An arginine in a largely acidic loop marks the binding site on this target, a C-type lectin domain-containing protein from Bifurcata. The binder is a helical minibinder of 63 residues. All structures and outcomes here are computational predictions, and none is a laboratory measurement.

Target sequence: MYCNNRPICTNNTHTHNTHTISILPAVLPSPSTPTECCPDGWIGYQRKCYYFSDSDRNWTSSQNYCASFDASLVVIDSEEEMSFLRRYKGAADHWIGLQRMNDQEPWKWINGTIFNNWFEIRGGGESAYINHEGVASSSGHREEPWICSKPVHKSERTVDN

Starting binder: ETNKELIERLRYLIKIAKEAKNPKIYKKDIKRLLRKYEKMKDNATPELLKLGKELEEIYKAIQ

Here is the predicted structure of the unmutated complex.
Amino acid sequence: MYCNNRPICTNNTHTHNTHTISILPAVLPSPSTPTECCPDGWIGYQRKCYYFSDSDRNWTSSQNYCASFDASLVVIDSEEEMSFLRRYKGAADHWIGLQRMNDQEPWKWINGTIFNNWFEIRGGGESAYINHEGVASSSGHREEPWICSKPVHKSERTVDN
Amino acid sequence: ETNKELIERLRYLIKIAKEAKNPKIYKKDIKRLLRKYEKMKDNATPELLKLGKELEEIYKAIQ
Repeated sequence: MYCNNRPICTNNTHTHNTHTISILPAVLPSPSTPTECCPDGWIGYQRKCYYFSDSDRNWTSSQNYCASFDASLVVIDSEEEMSFLRRYKGAADHWIGLQRMNDQEPWKWINGTIFNNWFEIRGGGESAYINHEGVASSSGHREEPWICSKPVHKSERTVDN
Repeated sequence: ETNKELIERLRYLIKIAKEAKNPKIYKKDIKRLLRKYEKMKDNATPELLKLGKELEEIYKAIQ
């Protein structure tokens, strides 16, 4: 995945992706910002940005955290994405954006889509998480790290010249 | 979280920490599971107690 001649659009918080051409120093503040970037501290992969938390929260609080960045708990669309997440999350279990009202209701992704059972969800809980073996479920009250995702955002639609 | 669930998590983390050339990379993960173990300790099965103590020893060794 690319973001303006970088393998990923995000980096550690130490690099600014904004490089202004020194043409008009006193002109309007219109920086040359990359159009497809992830926020600082987020990881870019296949046109999505991911945040792997350093702290633990219950499922609802984790989703609220993601929503505050215009993201959601991760919605997983392919086996390739699943493999990436399982590898990158490391050893800890991580909440994902998949929940059900009770054990008799269908699983739903946080974006409203009904889960089509393309992977197995083990356990009898109402909130889903990724572990080292795949997807499992537990009470949403457990505090775990979490994964947010959102599409790579085009920072703005500035029609520059 | 049940004893069985935590046992499975402990077994996995202990295994990969022992296999690692530098187990310190798992320090945060070890600390997380030790916290969960401490919360369940009063109701732990003998197997959970064994694994929790084993993880404590690993944590001490990487300090």

The arginine is target R142, which forms salt bridges with binder E1 and E5. Also on helix 1, binder R9 pairs with target D93 and E144, and binder Y12 rests against target H132. From helix 2, Y26 contacts target A91, while K28, R32, R35 and K36 pair with the target's D54, D56 and E144. Every substitution is in the binder, and each variant is compared with the template, the best design so far, which is initially the starting binder.

With E1M+I16L+K31M, the modelled interface deteriorates sharply. Methionine cannot keep the salt bridge from E1 to target R142, whereas I16 only grazes target A91 and K31 has no stable partner. The variant cannot be placed reliably, so its new contacts are unknown.

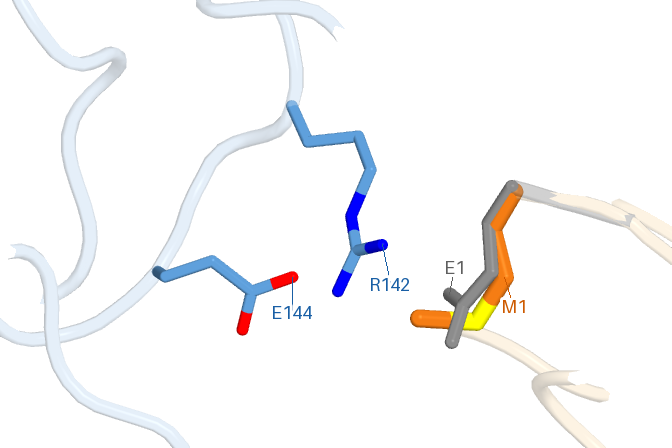
E1M overlaid on the template's pose near target R142 and E144, with the old side chain gray, the new one orange and target residues blue. Throughout, dashed lines are the polar contacts of just the one model drawn; the discussion ignores those that don't recur across predictions.

E1T+R9G+R35E is predicted to destabilize the complex severely. The substitutions remove the charges that pair with target R142, D93 and E144, and put an acid where R35 meets target D56. Glycine also tends to weaken helices. Any of these could explain why no dependable binding mode emerges.

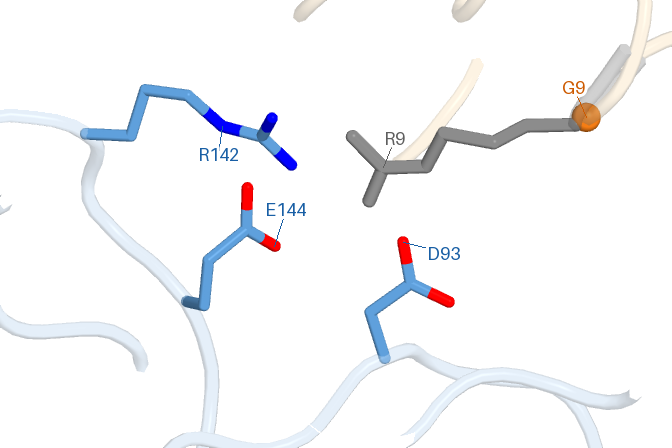
R9G overlaid on the template's pose, with target D93, R142 and E144.

R9T+L13S+K36E also brings a large deterioration, leaving the binder's position uncertain. Threonine is probably too short to reach the target acids that R9 engages, and K36E turns a partner of target E144 into a like charge. L13 makes only marginal contact with target A91.

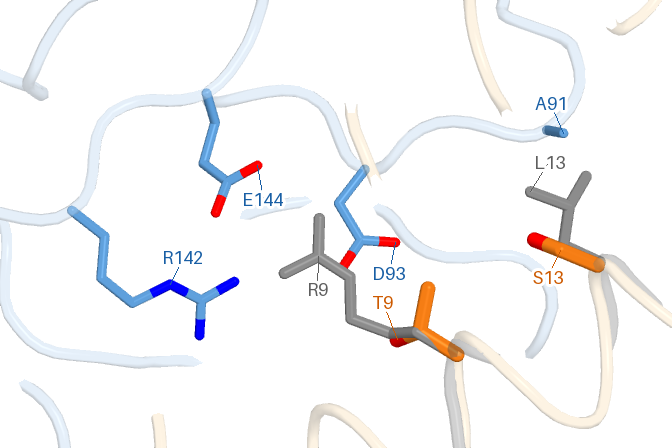
R9T and L13S overlaid on the template's pose, with target A91, D93, R142 and E144.

R9Q alone is predicted to destabilize the complex greatly, and its placement is unreliable. Glutamine would relieve the repulsion between R9 and target R142, but it cannot form salt bridges with target D93 and E144. In this template, the exchange appears to cost more than it returns.

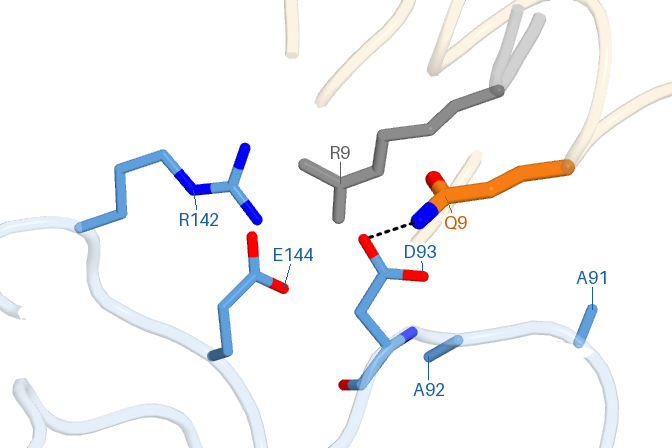
R9Q with target A91, A92, D93, R142 and E144.

For E1M+I16V+K39R, the modelled interface deteriorates markedly and no convincing arrangement is found. The substitutions at 16 and 39 are conservative and affect residues with little or no target contact. The lost charge opposite target R142 is therefore a plausible cause, though it is not isolated.

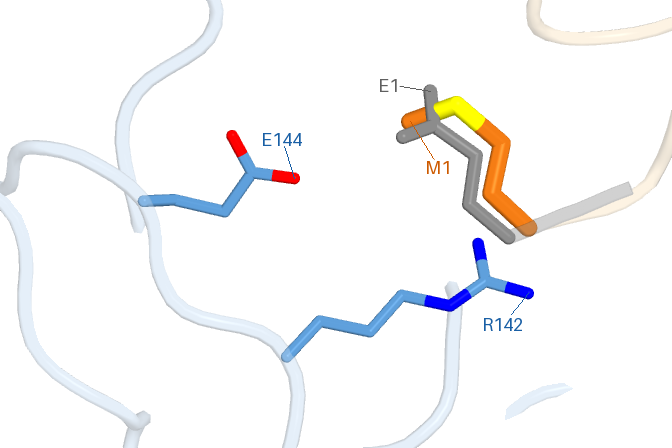
E1M beside target R142 and E144.

I7E+A17L+M40F is predicted to be strongly destabilizing, with no trustworthy pose. None of the replaced residues touches the target consistently, so the contacts offer no explanation. The larger side chains at 17 and 40 may disturb packing between the binder's helices.

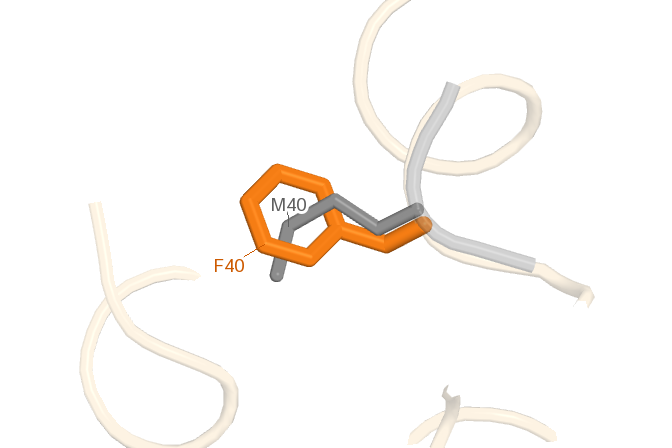
M40F, with no target residue close enough to be drawn.

Under E8S, the modelled interface deteriorates steeply and loses its defined geometry. E8 merely brushes target R122, which seems too little to account for the effect. Longer-range attraction to that arginine, or glutamate's greater helix propensity, may contribute.

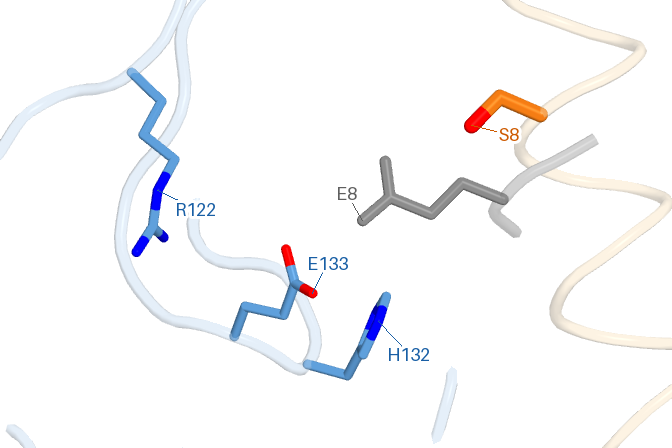
E8S with target R122, H132 and E133.

R9A+L13N+I16N leads to a large predicted destabilization and an unresolved binding mode. Alanine offers nothing to target D93 or E144. The asparagines replace hydrophobic residues at the edge of target A91 with polar ones that are poorly suited to a helix.

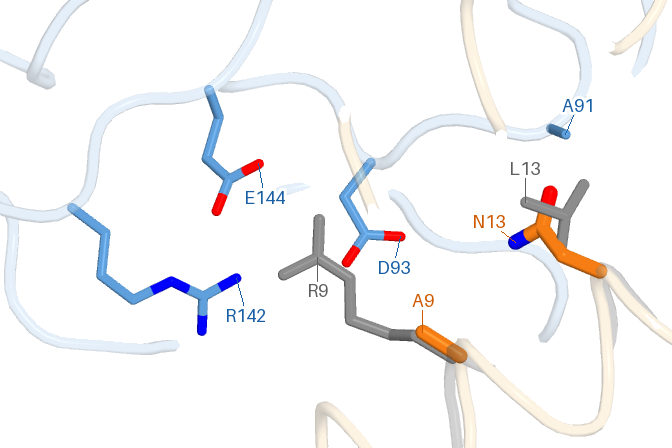
R9A and L13N overlaid on the template's pose, with target A91, D93, R142 and E144.

With K21P, the modelled interface improves, and this variant becomes the template. Position 21 lies in the loop between helices 1 and 2, where neither lysine nor proline makes steady contact with the target. Proline restricts the backbone, so it may help hold the two binding helices in register.

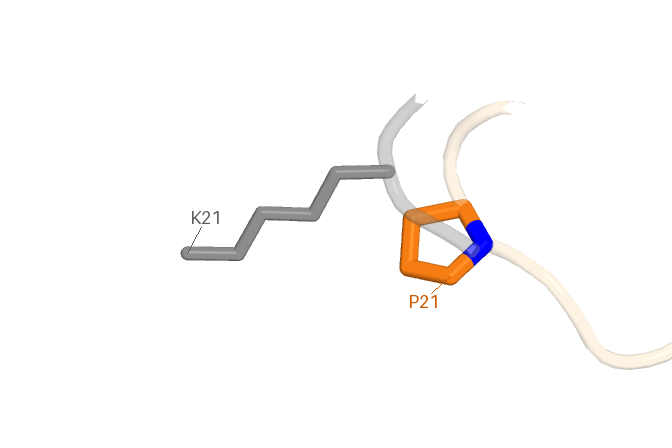
K21P, with no target residue near enough to be shown.

E1M+R9Q+K53E leaves the modelled interface essentially level with the template and is not adopted. M1 still lies against target R142, without the salt bridge, and binder E5 gains packing on that arginine. Q9 replaces the ionic contacts to target D93 and E144 with hydrogen bonds, while binder R35 loses its pairing with target D56. Position 53, in helix 3, stays clear of the target. Relief of like-charge contacts at 1 and 9 may offset the lost salt bridges.

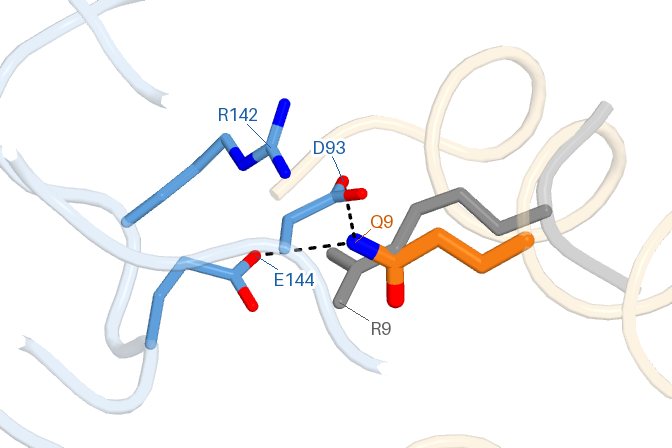
R9Q with target D93, R142 and E144.

E5F+Y26I+D29Y is predicted to destabilize the complex substantially, and the binder has no settled position. In this template, E5 hydrogen-bonds to target S138 as well as pairing with R142, and phenylalanine can do neither. Y26I removes the ring lying on target A91, while D29Y adds bulk close to target A91 and A92.

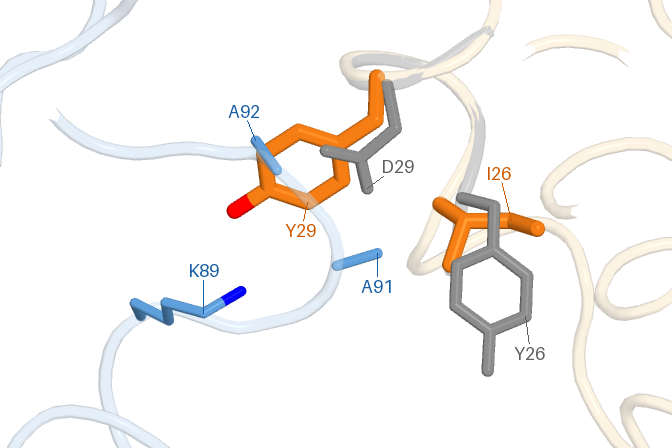
D29Y and Y26I overlaid on the template's pose, with target K89, A91 and A92.

E1M by itself makes the modelled interface deteriorate sharply, with no reliable placement. It removes a salt bridge to target R142 while binder R9 remains near that arginine. One reading is that E1 compensates for this crowding of positive charge, which would explain why methionine is tolerated alongside R9Q and K53E.

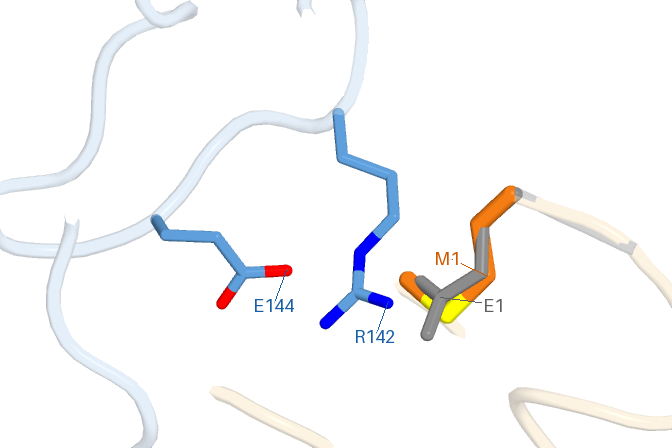
E1M overlaid on the template's pose, with target R142 and E144.

A large predicted destabilization follows R9K+Y12L+D29W, whose binding geometry is uncertain. Lysine keeps the charge at 9 but lacks arginine's broad hydrogen-bonding group. Leucine removes the aromatic contact with target H132, and tryptophan may crowd target A91 and A92. These effects cannot be separated.

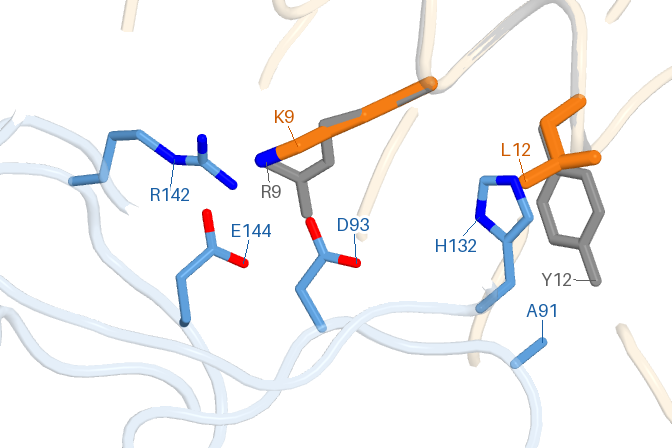
R9K and Y12L overlaid on the template's pose, with target A91, D93, H132, R142 and E144.

With E1W+Y26F+K39R, the modelled interface deteriorates heavily and cannot be defined with confidence. Y26F keeps a ring for target A91, and K39R keeps the charge that pairs with target E143 in this template. The more drastic E1W is the likelier cause, since it too removes the acid at 1 while R9 remains.

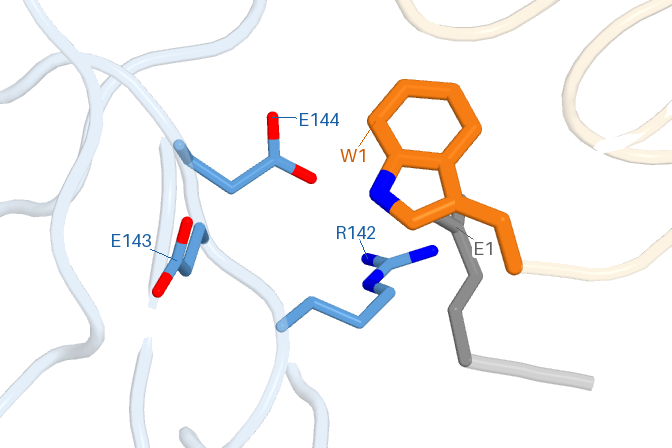
E1W with target R142, E143 and E144.

E1M+R9Q+A17L is predicted to destabilize the complex considerably. M1 and E5 pack against target R142, but Q9 hydrogen-bonds to target D93 without engaging E144. Binder Y12 and I16 take the place of Y26 on target A91, and binder R35 releases target D56. L17 has no stable target contact, so its bulk may act by shifting the helices.

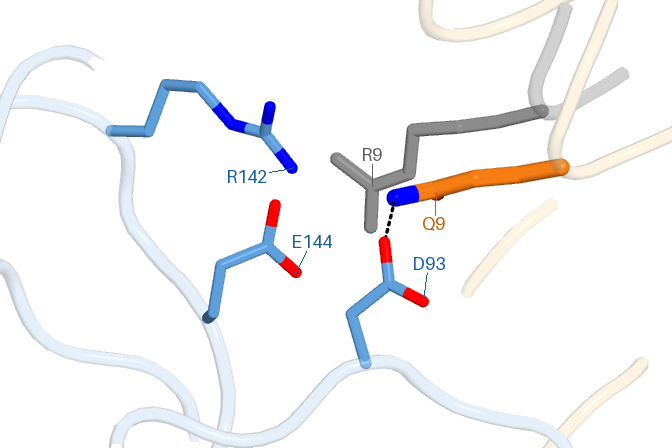
R9Q beside target D93, R142 and E144.

For E1M+I7E+R9Q, the modelled interface improves greatly, and the variant becomes the template. M1 and E5 pack against target R142, Q9 hydrogen-bonds to both target D93 and E144, and the bridge from binder R35 to target D56 is lost. The same contact changes occur in E1M+R9Q+K53E, so they do not explain the gain. The difference lies in having E7 and keeping K53, neither of which engages the target. E7 may favor the binder's fold or charge balance, although it did not rescue the variant carrying A17L and M40F.

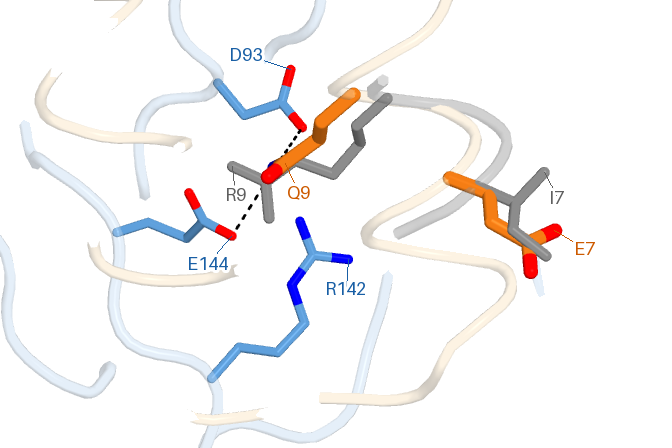
R9Q and I7E with target D93, R142 and E144.

M1I+E5H+Y12K is predicted to destabilize the complex severely, leaving no credible pose. Histidine removes the template's remaining acid against target R142 and may disrupt the hydrogen bond to target S138. Lysine replaces the ring on target H132, and branched isoleucine may fit the arginine less well than methionine.

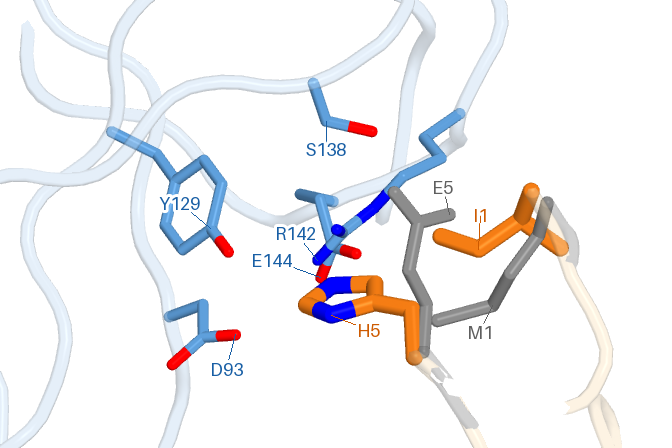
E5H and M1I overlaid on the template's pose, with target D93, Y129, S138, R142 and E144.

The best design overall carries E1M+I7E+R9Q+K21P. Its interface is modelled with confidence and is much improved over that of the starting binder.

Final binder: MTNKELEEQLRYLIKIAKEAPNPKIYKKDIKRLLRKYEKMKDNATPELLKLGKELEEIYKAIQ

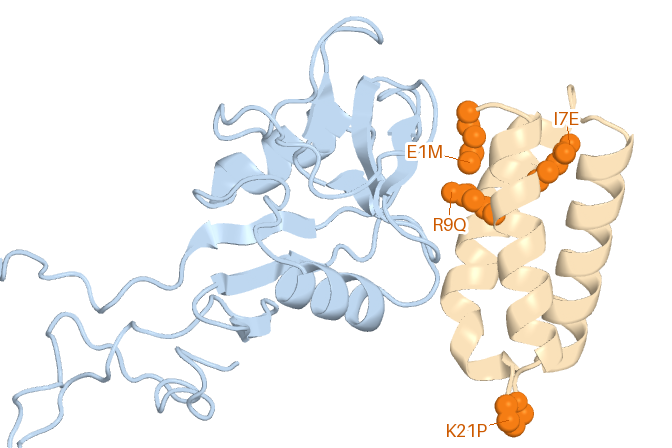
The whole final complex, with the target pale blue, the binder pale orange and the side chains that differ from the start as orange spheres.

The predictions favor a binder that meets target R142 with an acid at position 5, which also reaches target S138, and a flexible hydrophobic side chain at position 1. At position 9 they favor a neutral hydrogen-bond donor spanning target D93 and E144. M1 and Q9 appear to depend on context, since each is strongly destabilizing in the model when introduced alone, and together they yield a gain only with E7. Proline at 21 is favored away from the interface.

The best design also keeps tyrosines at 12 and 26 against target H132 and A91. Basic residues on helix 2 address the acidic loops: R32 contacts target D56 and P145, K36 contacts E144 and the E143 backbone, and K39 pairs with E143. Support for these residues comes from their contacts, as none is tested singly.

The predictions argue against serine at 8 and against removing the acid at 1 while R9 remains. On the weaker evidence of combined substitutions, they also disfavor replacing E5 or Y12, short side chains at 9, acids at 35 or 36, and added bulk at 17 or 29.